Target: RNA polymerase sigma-70 region 2 domain-containing protein from Vibrio.

Target sequence: MRSLEMKAPNRKERIDDLLQHVANEVYAFVHESGQTSNEGWVSSVVIQKQLGLKQYCAPIGSSNDTPKSWLFNIVMRRLQEQNKVEYRRAGSRVSYRSSHFH

Starting binder sequence: NSNFSLHMSDKQIKAFEQFIEDQEKALEAAKAALAGAGGSIKKLQKYLIELHEEILEVLKDILKEAKEAKKQN

In silico complex, binder last:
């Protein structure tokens, strides 16, 4: 017997589904942009800027004007855990590459 | 309803309220910007807004539970 009434008990599932939809669009951008970039790498700044990701997130616990997006970090971590993107840090520069780059 | 109790000081509660207010302002700005967006970027921005709204509701529920826990009944 399952309940037909919708109460906030499925918010976690809605968030997970929405997060996956966002991740899919971001992955497509990284994959496509990598086709015209050096060895498939796309900088985190380019991803956030071209996709307008910074305007939806305020920094958590930051008092500085550092351009951080906690939502972007959550999305990219999800893609890394799914083995869809690779992560690289060269000094202060963070970049991502589609795991299917070739 | 939750079996979990949060204990926050009045200062922590006020800071959390300010954070939520800041997120609501960011969300309003994003919704206003969506009207001018087009193409595939609009699809992504719609998902981002919906995701942000769901997360904000979680934060409001946490705040509500923290305030109720201060009554200690």
């Amino acid at each position: 017997m399952r309940s037909l009434e919708m109460k906030a008990p499925n918010r976690k599932e809605r968030i997970d589904d929405l997060l996956q939809h966002v991740a899919n669009e971001v992955y497509a951008f990284v994959h496509e942009s990598g086709q015209t970039s050096n060895e498939g790498w796309v900088s985190s700044v380019v991803i956030q800027k071209q996709l307008g990701l910074k305007q939806y997130c305020a920094p958590i616990g930051s008092s500085n004007d550092t351009p951080k997006s906690w939502l972007f970090n959550i999305v990219m971590r999800r893609l890394q855990e799914q083995n869809k993107v690779e992560y690289r840090r060269a000094g202060s520069r963070v970049s991502y590459r589609s795991s299917h780059f070739h | 309803n939750s079996n979990f109790s949060l204990h926050m000081s009045d200062k922590q509660i006020k800071a959390f309220e300010q954070f939520i207010e800041d997120q609501e302002k960011a969300l309003e700005a994003a919704k206003a910007a969506l009207a001018g967006a087009g193409g595939s970027i609009k699809k992504l921005q719609k998902y981002l807004i919906e995701l942000h709204e769901e997360i904000l509701e979680v934060l409001k529920d946490i705040l509500k539970e923290a305030k109720e826990a201060k009554k200690q009944n």

Every structure and binding outcome described here is a computational prediction, not a measurement.

## Design 1: positions 54 and 55

Is complex formation favoured or disfavoured by E54K and I55P, relative to the starting binder, our first reference?

Result: Strongly disfavoured in the prediction, with no reliable bound structure. In the reference's second helix, Glu54 forms salt bridges with target Arg11 and Arg14, and Ile55 rests against target Trp70. Lysine reverses the charge and proline tends to break helices, so either could be responsible.

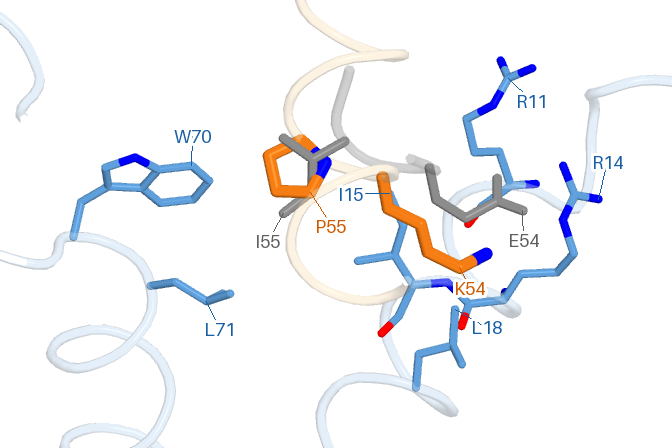
E54K and I55P overlaid on the reference pose near target Arg11, Arg14 and Trp70, with old side chains gray, new ones orange and target residues blue. These views use one predicted model apiece and draw its polar contacts as dashes; some don't hold up in repeat predictions, and the text doesn't count them.

## Design 2: position 55

Would I55L strengthen the binder's grip?

Result: No, predicted binding stays roughly where it was. Leu55 keeps the contact with target Trp70 and adds target Ile15, while binder Phe19 picks up target Pro59. Either hydrophobic isomer seems to fit, and the reference keeps Ile55.

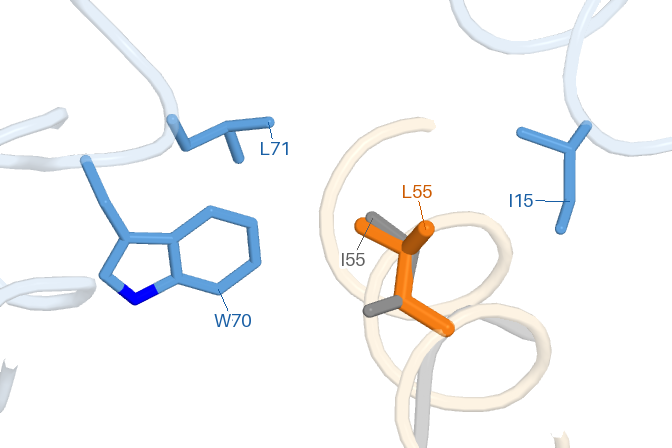
I55L beside target Ile15, Trp70 and Leu71.

## Design 3: positions 41 and 57

Would I41R and E57V make the binder better?

Result: Probably, yes, and this design becomes the reference. In the binder's loop, Arg41 lies against target Leu51 as isoleucine did, and adds a hydrogen bond to the backbone of target Gln50. In the second helix, Val57 touches target Arg11 as glutamate did; that glutamate had no salt bridge to lose. The predicted gain belongs to the pair.

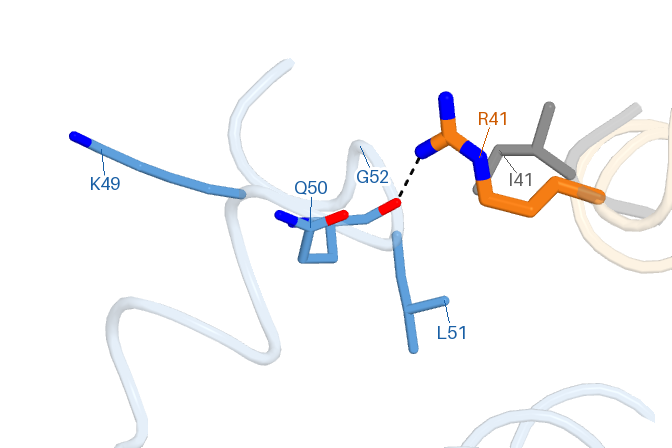
I41R beside target Gln50, Leu51 and Gly52.

## Design 4: position 44

Does L44I favour or disfavour complex formation?

Result: Neither, according to the prediction. Leu44, in the binder's second helix, meets target Val22, Glu25 and Leu51. Isoleucine loses Val22 but holds the others, which apparently suffices. The reference keeps Leu44.

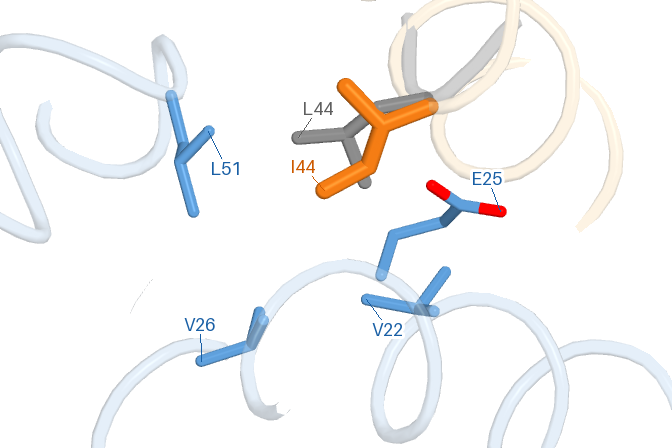
L44I among target Val22, Glu25 and Leu51.

## Design 5: positions 36 and 41

Would G36S and R41Q tighten the hold on the target?

Result: No, modelled binding is about the same, and neither change is kept. Position 36, in the binder's first helix, makes no lasting contact as glycine or serine. Gln41 stays against target Leu51 but drops the hydrogen bond to Gln50, while binder Gln23 gains one to target Trp70. The bond to Gln50 therefore looks dispensable or replaceable.

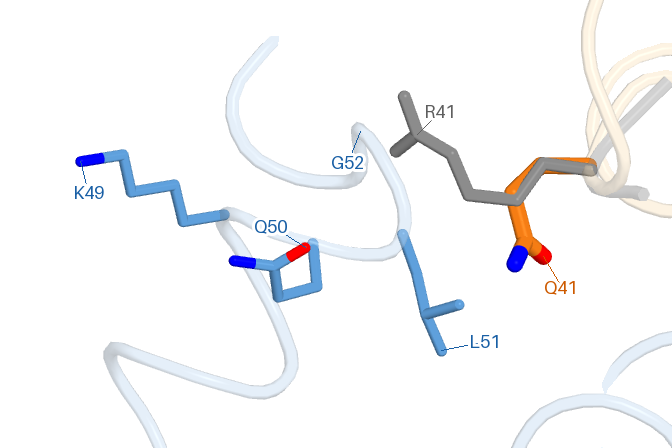
R41Q beside target Gln50, Leu51 and Gly52.

## Design 6: position 54

Would E54R improve the binder?

Result: Probably not; it looks far worse, and no dependable complex is predicted. Binder Glu54 pairs with target Arg11 and Arg14. Arginine removes that attraction and puts a positive charge among positive charges, a likely reason why this change alone costs so much.

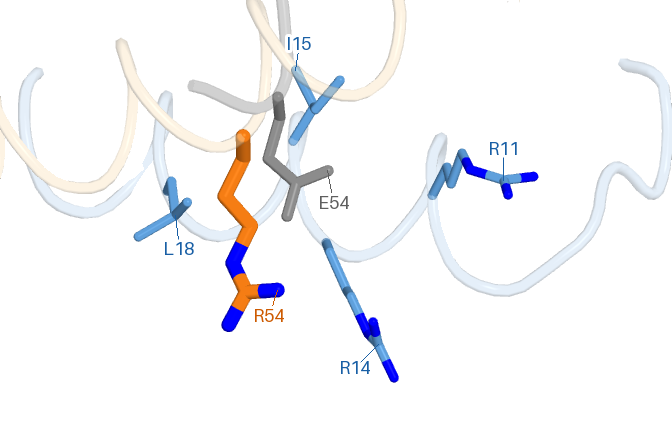
E54R near target Arg11, Arg14 and Ile15.

## Design 7: position 45

Is complex formation favoured or disfavoured by Q45P?

Result: Disfavoured in the prediction, so Gln45 stays. This residue, early in the binder's second helix, hydrogen-bonds to the backbone of target Leu51. Proline makes no sustained contact, and binder Arg41 also slips off Leu51. Proline may disturb the local backbone as well as removing the bond.

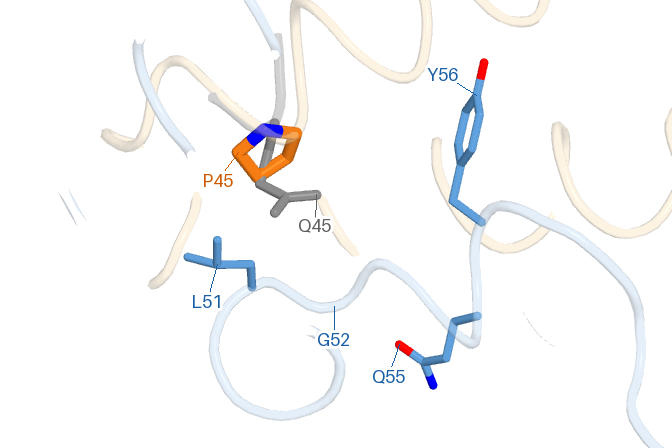
Q45P near target Leu51, Gly52 and Tyr56.

## Design 8: position 51

Would L51I strengthen the binder's grip?

Result: No, it greatly weakens the predicted grip. Binder Leu51, midway along the second helix, sits among target Ile15, Leu18, Leu19 and Leu71. Isoleucine retains only Leu18 and Leu19. It is similarly hydrophobic but branches closer to the backbone, so shape appears to matter in this pocket. Leu51 stays.

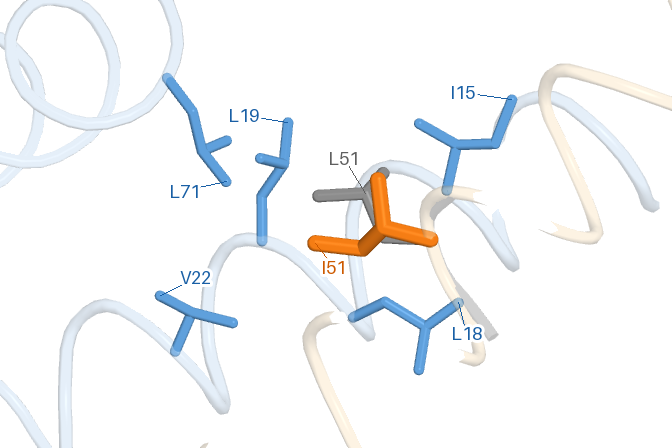
L51I among target Ile15, Leu18, Leu19 and Leu71.

## Design 9: positions 51 and 54

Would L51E and E54Q make the binder better?

Result: Probably not; it looks much worse, and the prediction settles on no convincing complex. Binder Glu51 would bring a charge into the hydrophobic pocket that leucine filled, and Gln54 lacks the charge that paired with target Arg11 and Arg14. Both are plausible causes.

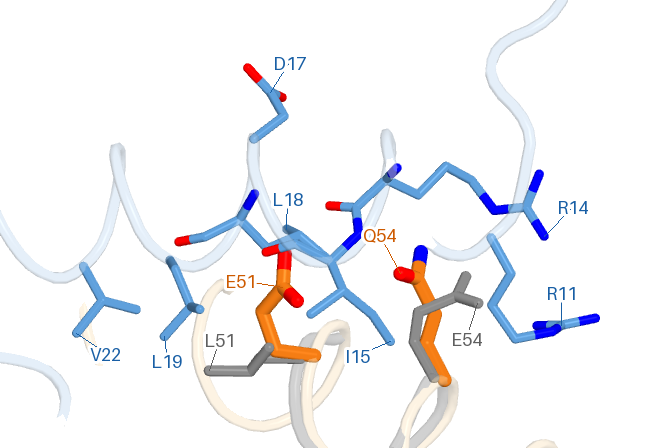
L51E and E54Q overlaid on the reference pose near target Arg11, Arg14, Leu18 and Leu19.

## Design 10: positions 44 and 54

Do L44H and E54D favour or disfavour complex formation?

Result: They are predicted to disfavour it heavily, leaving no trustworthy bound structure. Binder His44 puts a polar ring where leucine met target Val22 and Leu51. Asp54 is shorter than glutamate but keeps the negative charge facing the target's arginines. Histidine is thus the likelier culprit, though this design cannot separate them.

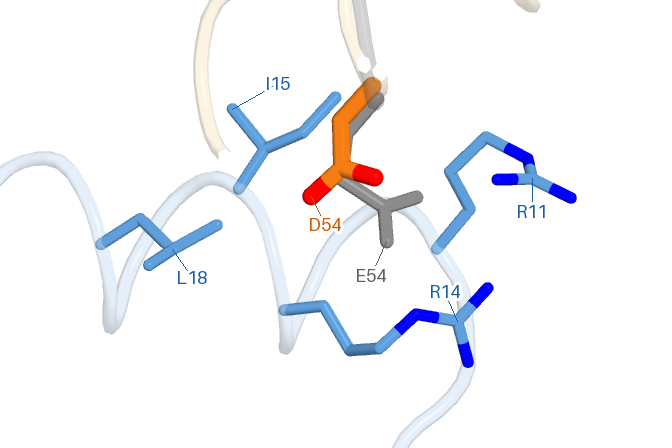
E54D overlaid on the reference pose near target Arg11, Arg14 and Ile15.

## Design 11: positions 23 and 52

Would Q23F and H52F tighten the hold on the target?

Result: No, predicted binding barely moves, and neither is kept. In the binder's first helix, Gln23 only grazes target Tyr56, Cys57 and Pro59, whereas Phe23 meets Trp70. In the second, Phe52 adds Trp70 to histidine's contact with Tyr56.

Losses elsewhere may offset these gains. Binder Gln45 loses its hydrogen bond, binder Leu48 leaves target Leu53, and binder Ile55 trades target Trp70 for Ile15.

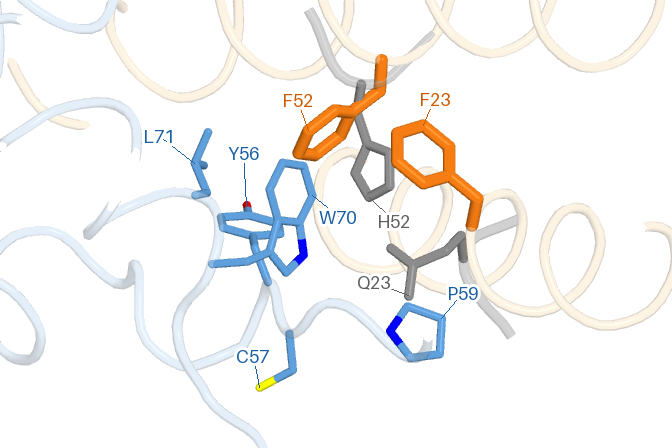
Q23F and H52F around target Tyr56, Pro59 and Trp70.

## Design 12: positions 43 and 54

Would K43R and E54Y improve the binder?

Result: Probably not; the prediction is far worse. Arg43, in the binder's second helix, preserves lysine's salt bridge to target Glu25. Tyr54 lies against target Arg11, Arg14 and Ile15 but offers no negative charge. Binder Asp61 gains a salt bridge to Arg11 without rescuing the design. Losing Glu54's charge is the likelier explanation.

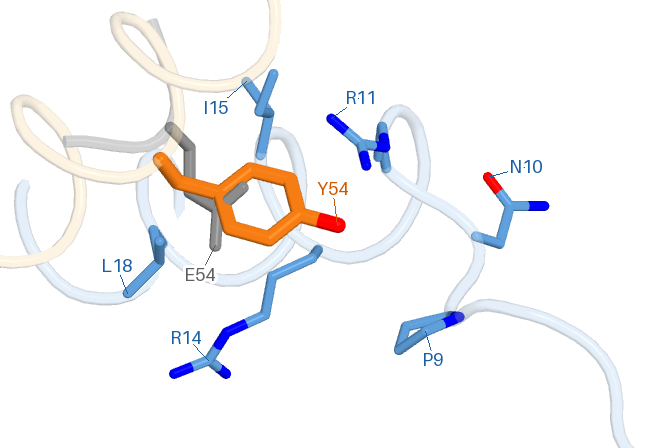
E54Y beside target Arg11, Arg14 and Ile15.

## Design 13: position 47

Is complex formation favoured or disfavoured by Y47V?

Result: Neither; predicted formation is essentially unaffected, and Tyr47 stays. This second-helix residue covers target His21 and Glu25, while valine reaches only His21. Binder Lys43 loses its salt bridge, and binder Gln23 and His52 gain contact with target Trp70. The large ring seems unnecessary.

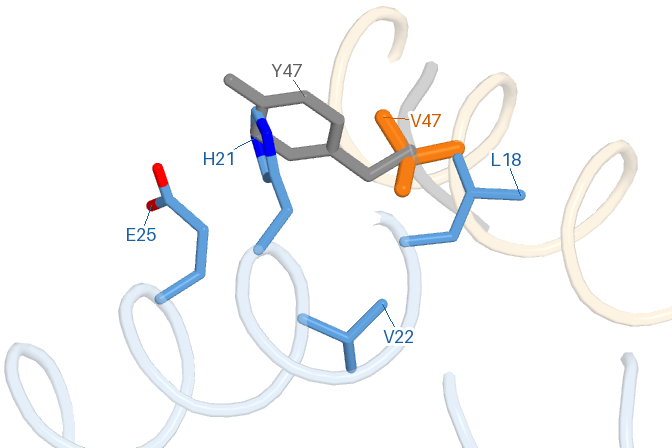
Y47V beside target His21, Val22 and Glu25.

## Design 14: position 26

Would A26I strengthen the binder's grip?

Result: Yes, it strengthens predicted binding, and this design becomes the reference. Ala26, in the binder's first helix, scarcely reaches target Gln55. Isoleucine extends to Tyr56 and Ala58 in that same target loop. The added hydrophobic contact probably explains the gain, even though binder Tyr47 loses touch with target Glu25.

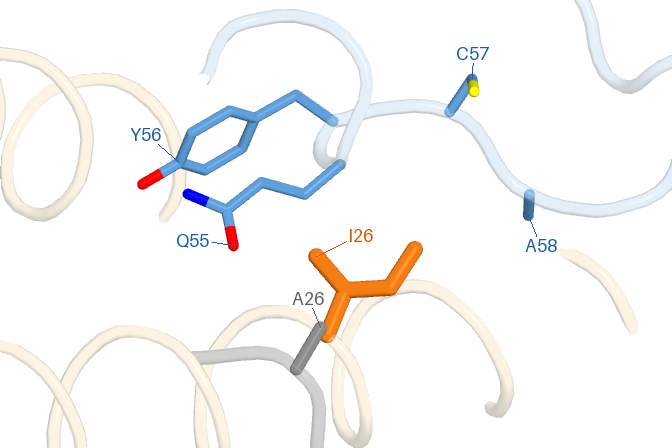
A26I beside target Gln55, Tyr56 and Ala58.

## Design 15: positions 19 and 48

Would F19W and L48D make the binder better?

Result: Probably not; it looks far worse, with no credible complex predicted. Phe19, in the binder's first helix, touches target Ala58 and Trp70, where tryptophan would need more room. Leu48, in the second, nestles among target Val22, Leu53, Tyr56 and Leu71. Burying aspartate there is probably costly, though Trp19 may contribute.

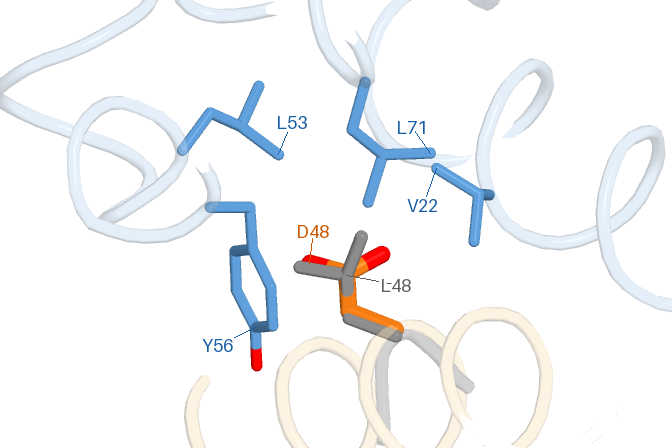
L48D overlaid on the reference pose among target Val22, Leu53, Tyr56 and Leu71.

## Design 16: positions 48 and 54

Do L48F and E54D favour or disfavour complex formation?

Result: Neither, in the prediction, so the reference stands. Binder Phe48 keeps leucine's partners and adds target Phe72, while Asp54 retains the salt bridges to target Arg11 and Arg14. Nearby binder residues gain contacts, and binder Lys43 loses its salt bridge.

Position 48 evidently has room for a ring, and charge seems to matter more than length at 54. This adds to the suspicion against His44 in design 10.

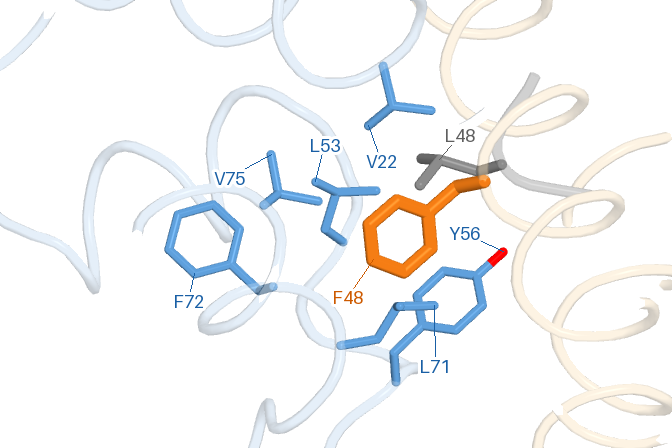
L48F among target Val22, Tyr56, Leu71 and Phe72.

## Design 17: positions 43 and 51

Would K43F and L51M tighten the hold on the target?

Result: No, the modelled grip is much weaker. Binder Phe43 gives up lysine's contact and salt bridge with target Glu25. Binder Met51 keeps target Leu18, Leu19 and Leu71 but loses Ile15, and binder Arg41 regains its bond to target Gln50. Designs 13 and 16 lose the same salt bridge without an overall penalty, so suspicion falls mainly on Met51.

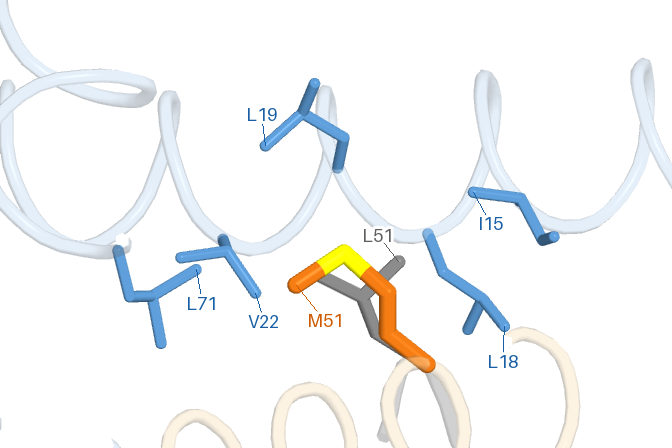
L51M among target Ile15, Leu18, Leu19 and Leu71.

## Design 18: positions 47 and 52

Would Y47T and H52T improve the binder?

Result: Probably, yes, and this design becomes the reference. Binder Thr47 touches target Val22 where tyrosine touched His21, and Thr52 keeps histidine's contacts with target Tyr56 and Trp70. Binder Arg41 bonds to target Gln50, binder Ile55 gains target Ile15, and binder Lys43 loses its salt bridge. Smaller side chains may let the helix settle better, but the contacts do not clearly explain the predicted gain or assign it to either change.

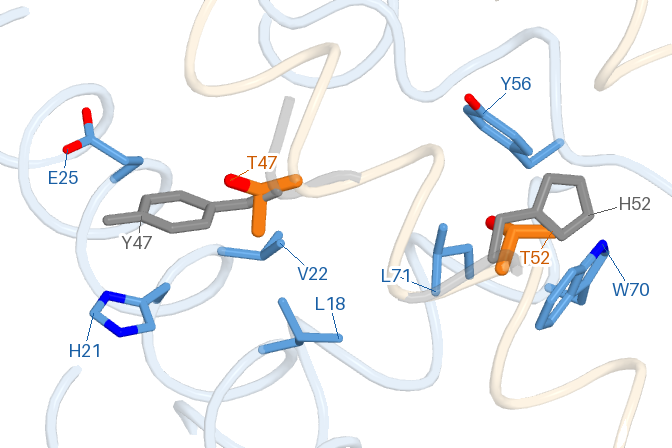
Y47T and H52T near target His21, Val22, Tyr56 and Trp70.

## What this target wants

Design 18 is the best overall, carrying A26I, I41R, Y47T, H52T and E57V. It is predicted to bind far better than the starting binder, with a confidently modelled interface.

Final binder sequence: NSNFSLHMSDKQIKAFEQFIEDQEKILEAAKAALAGAGGSRKKLQKTLIELTEEILVVLKDILKEAKEAKKQN

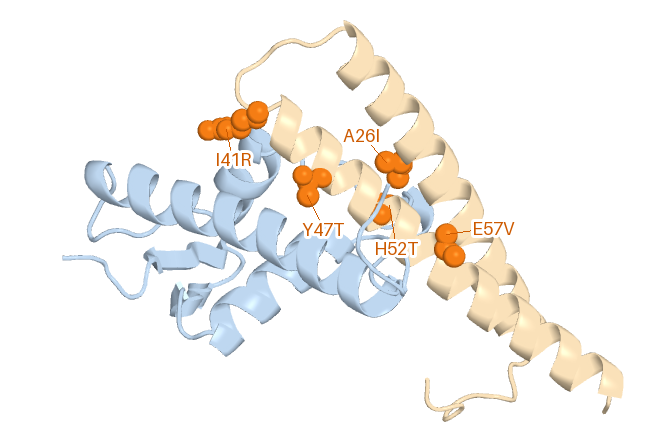
The final complex, with the target pale blue, the binder pale orange and side chains that differ from the start as orange spheres.

The predictions favour a hydrophobic face on the binder's second helix. Position 51 prefers leucine, which fits among target Ile15, Leu18, Leu19 and Leu71. Position 48 takes leucine or, alongside Asp54, phenylalanine, and positions 44 and 55 accept leucine or isoleucine. Beside this face, position 54 needs a negative charge for target Arg11 and Arg14.

Around that core, the predictions favour isoleucine at binder position 26, against the target's Tyr56 loop. They also favour two pairs whose members were not tested separately: Arg41 with Val57, and Thr47 with Thr52. Binder Phe19 and Gln23 meet target Trp70 in the final model, while the salt bridge from binder Lys43 appears optional.

The predictions argue against a positive or neutral residue at binder position 54, replacing Leu51 even with a similar side chain, and proline in the second helix. On evidence from paired changes, they also discourage histidine at 44 and acidic residues at 48 or 51.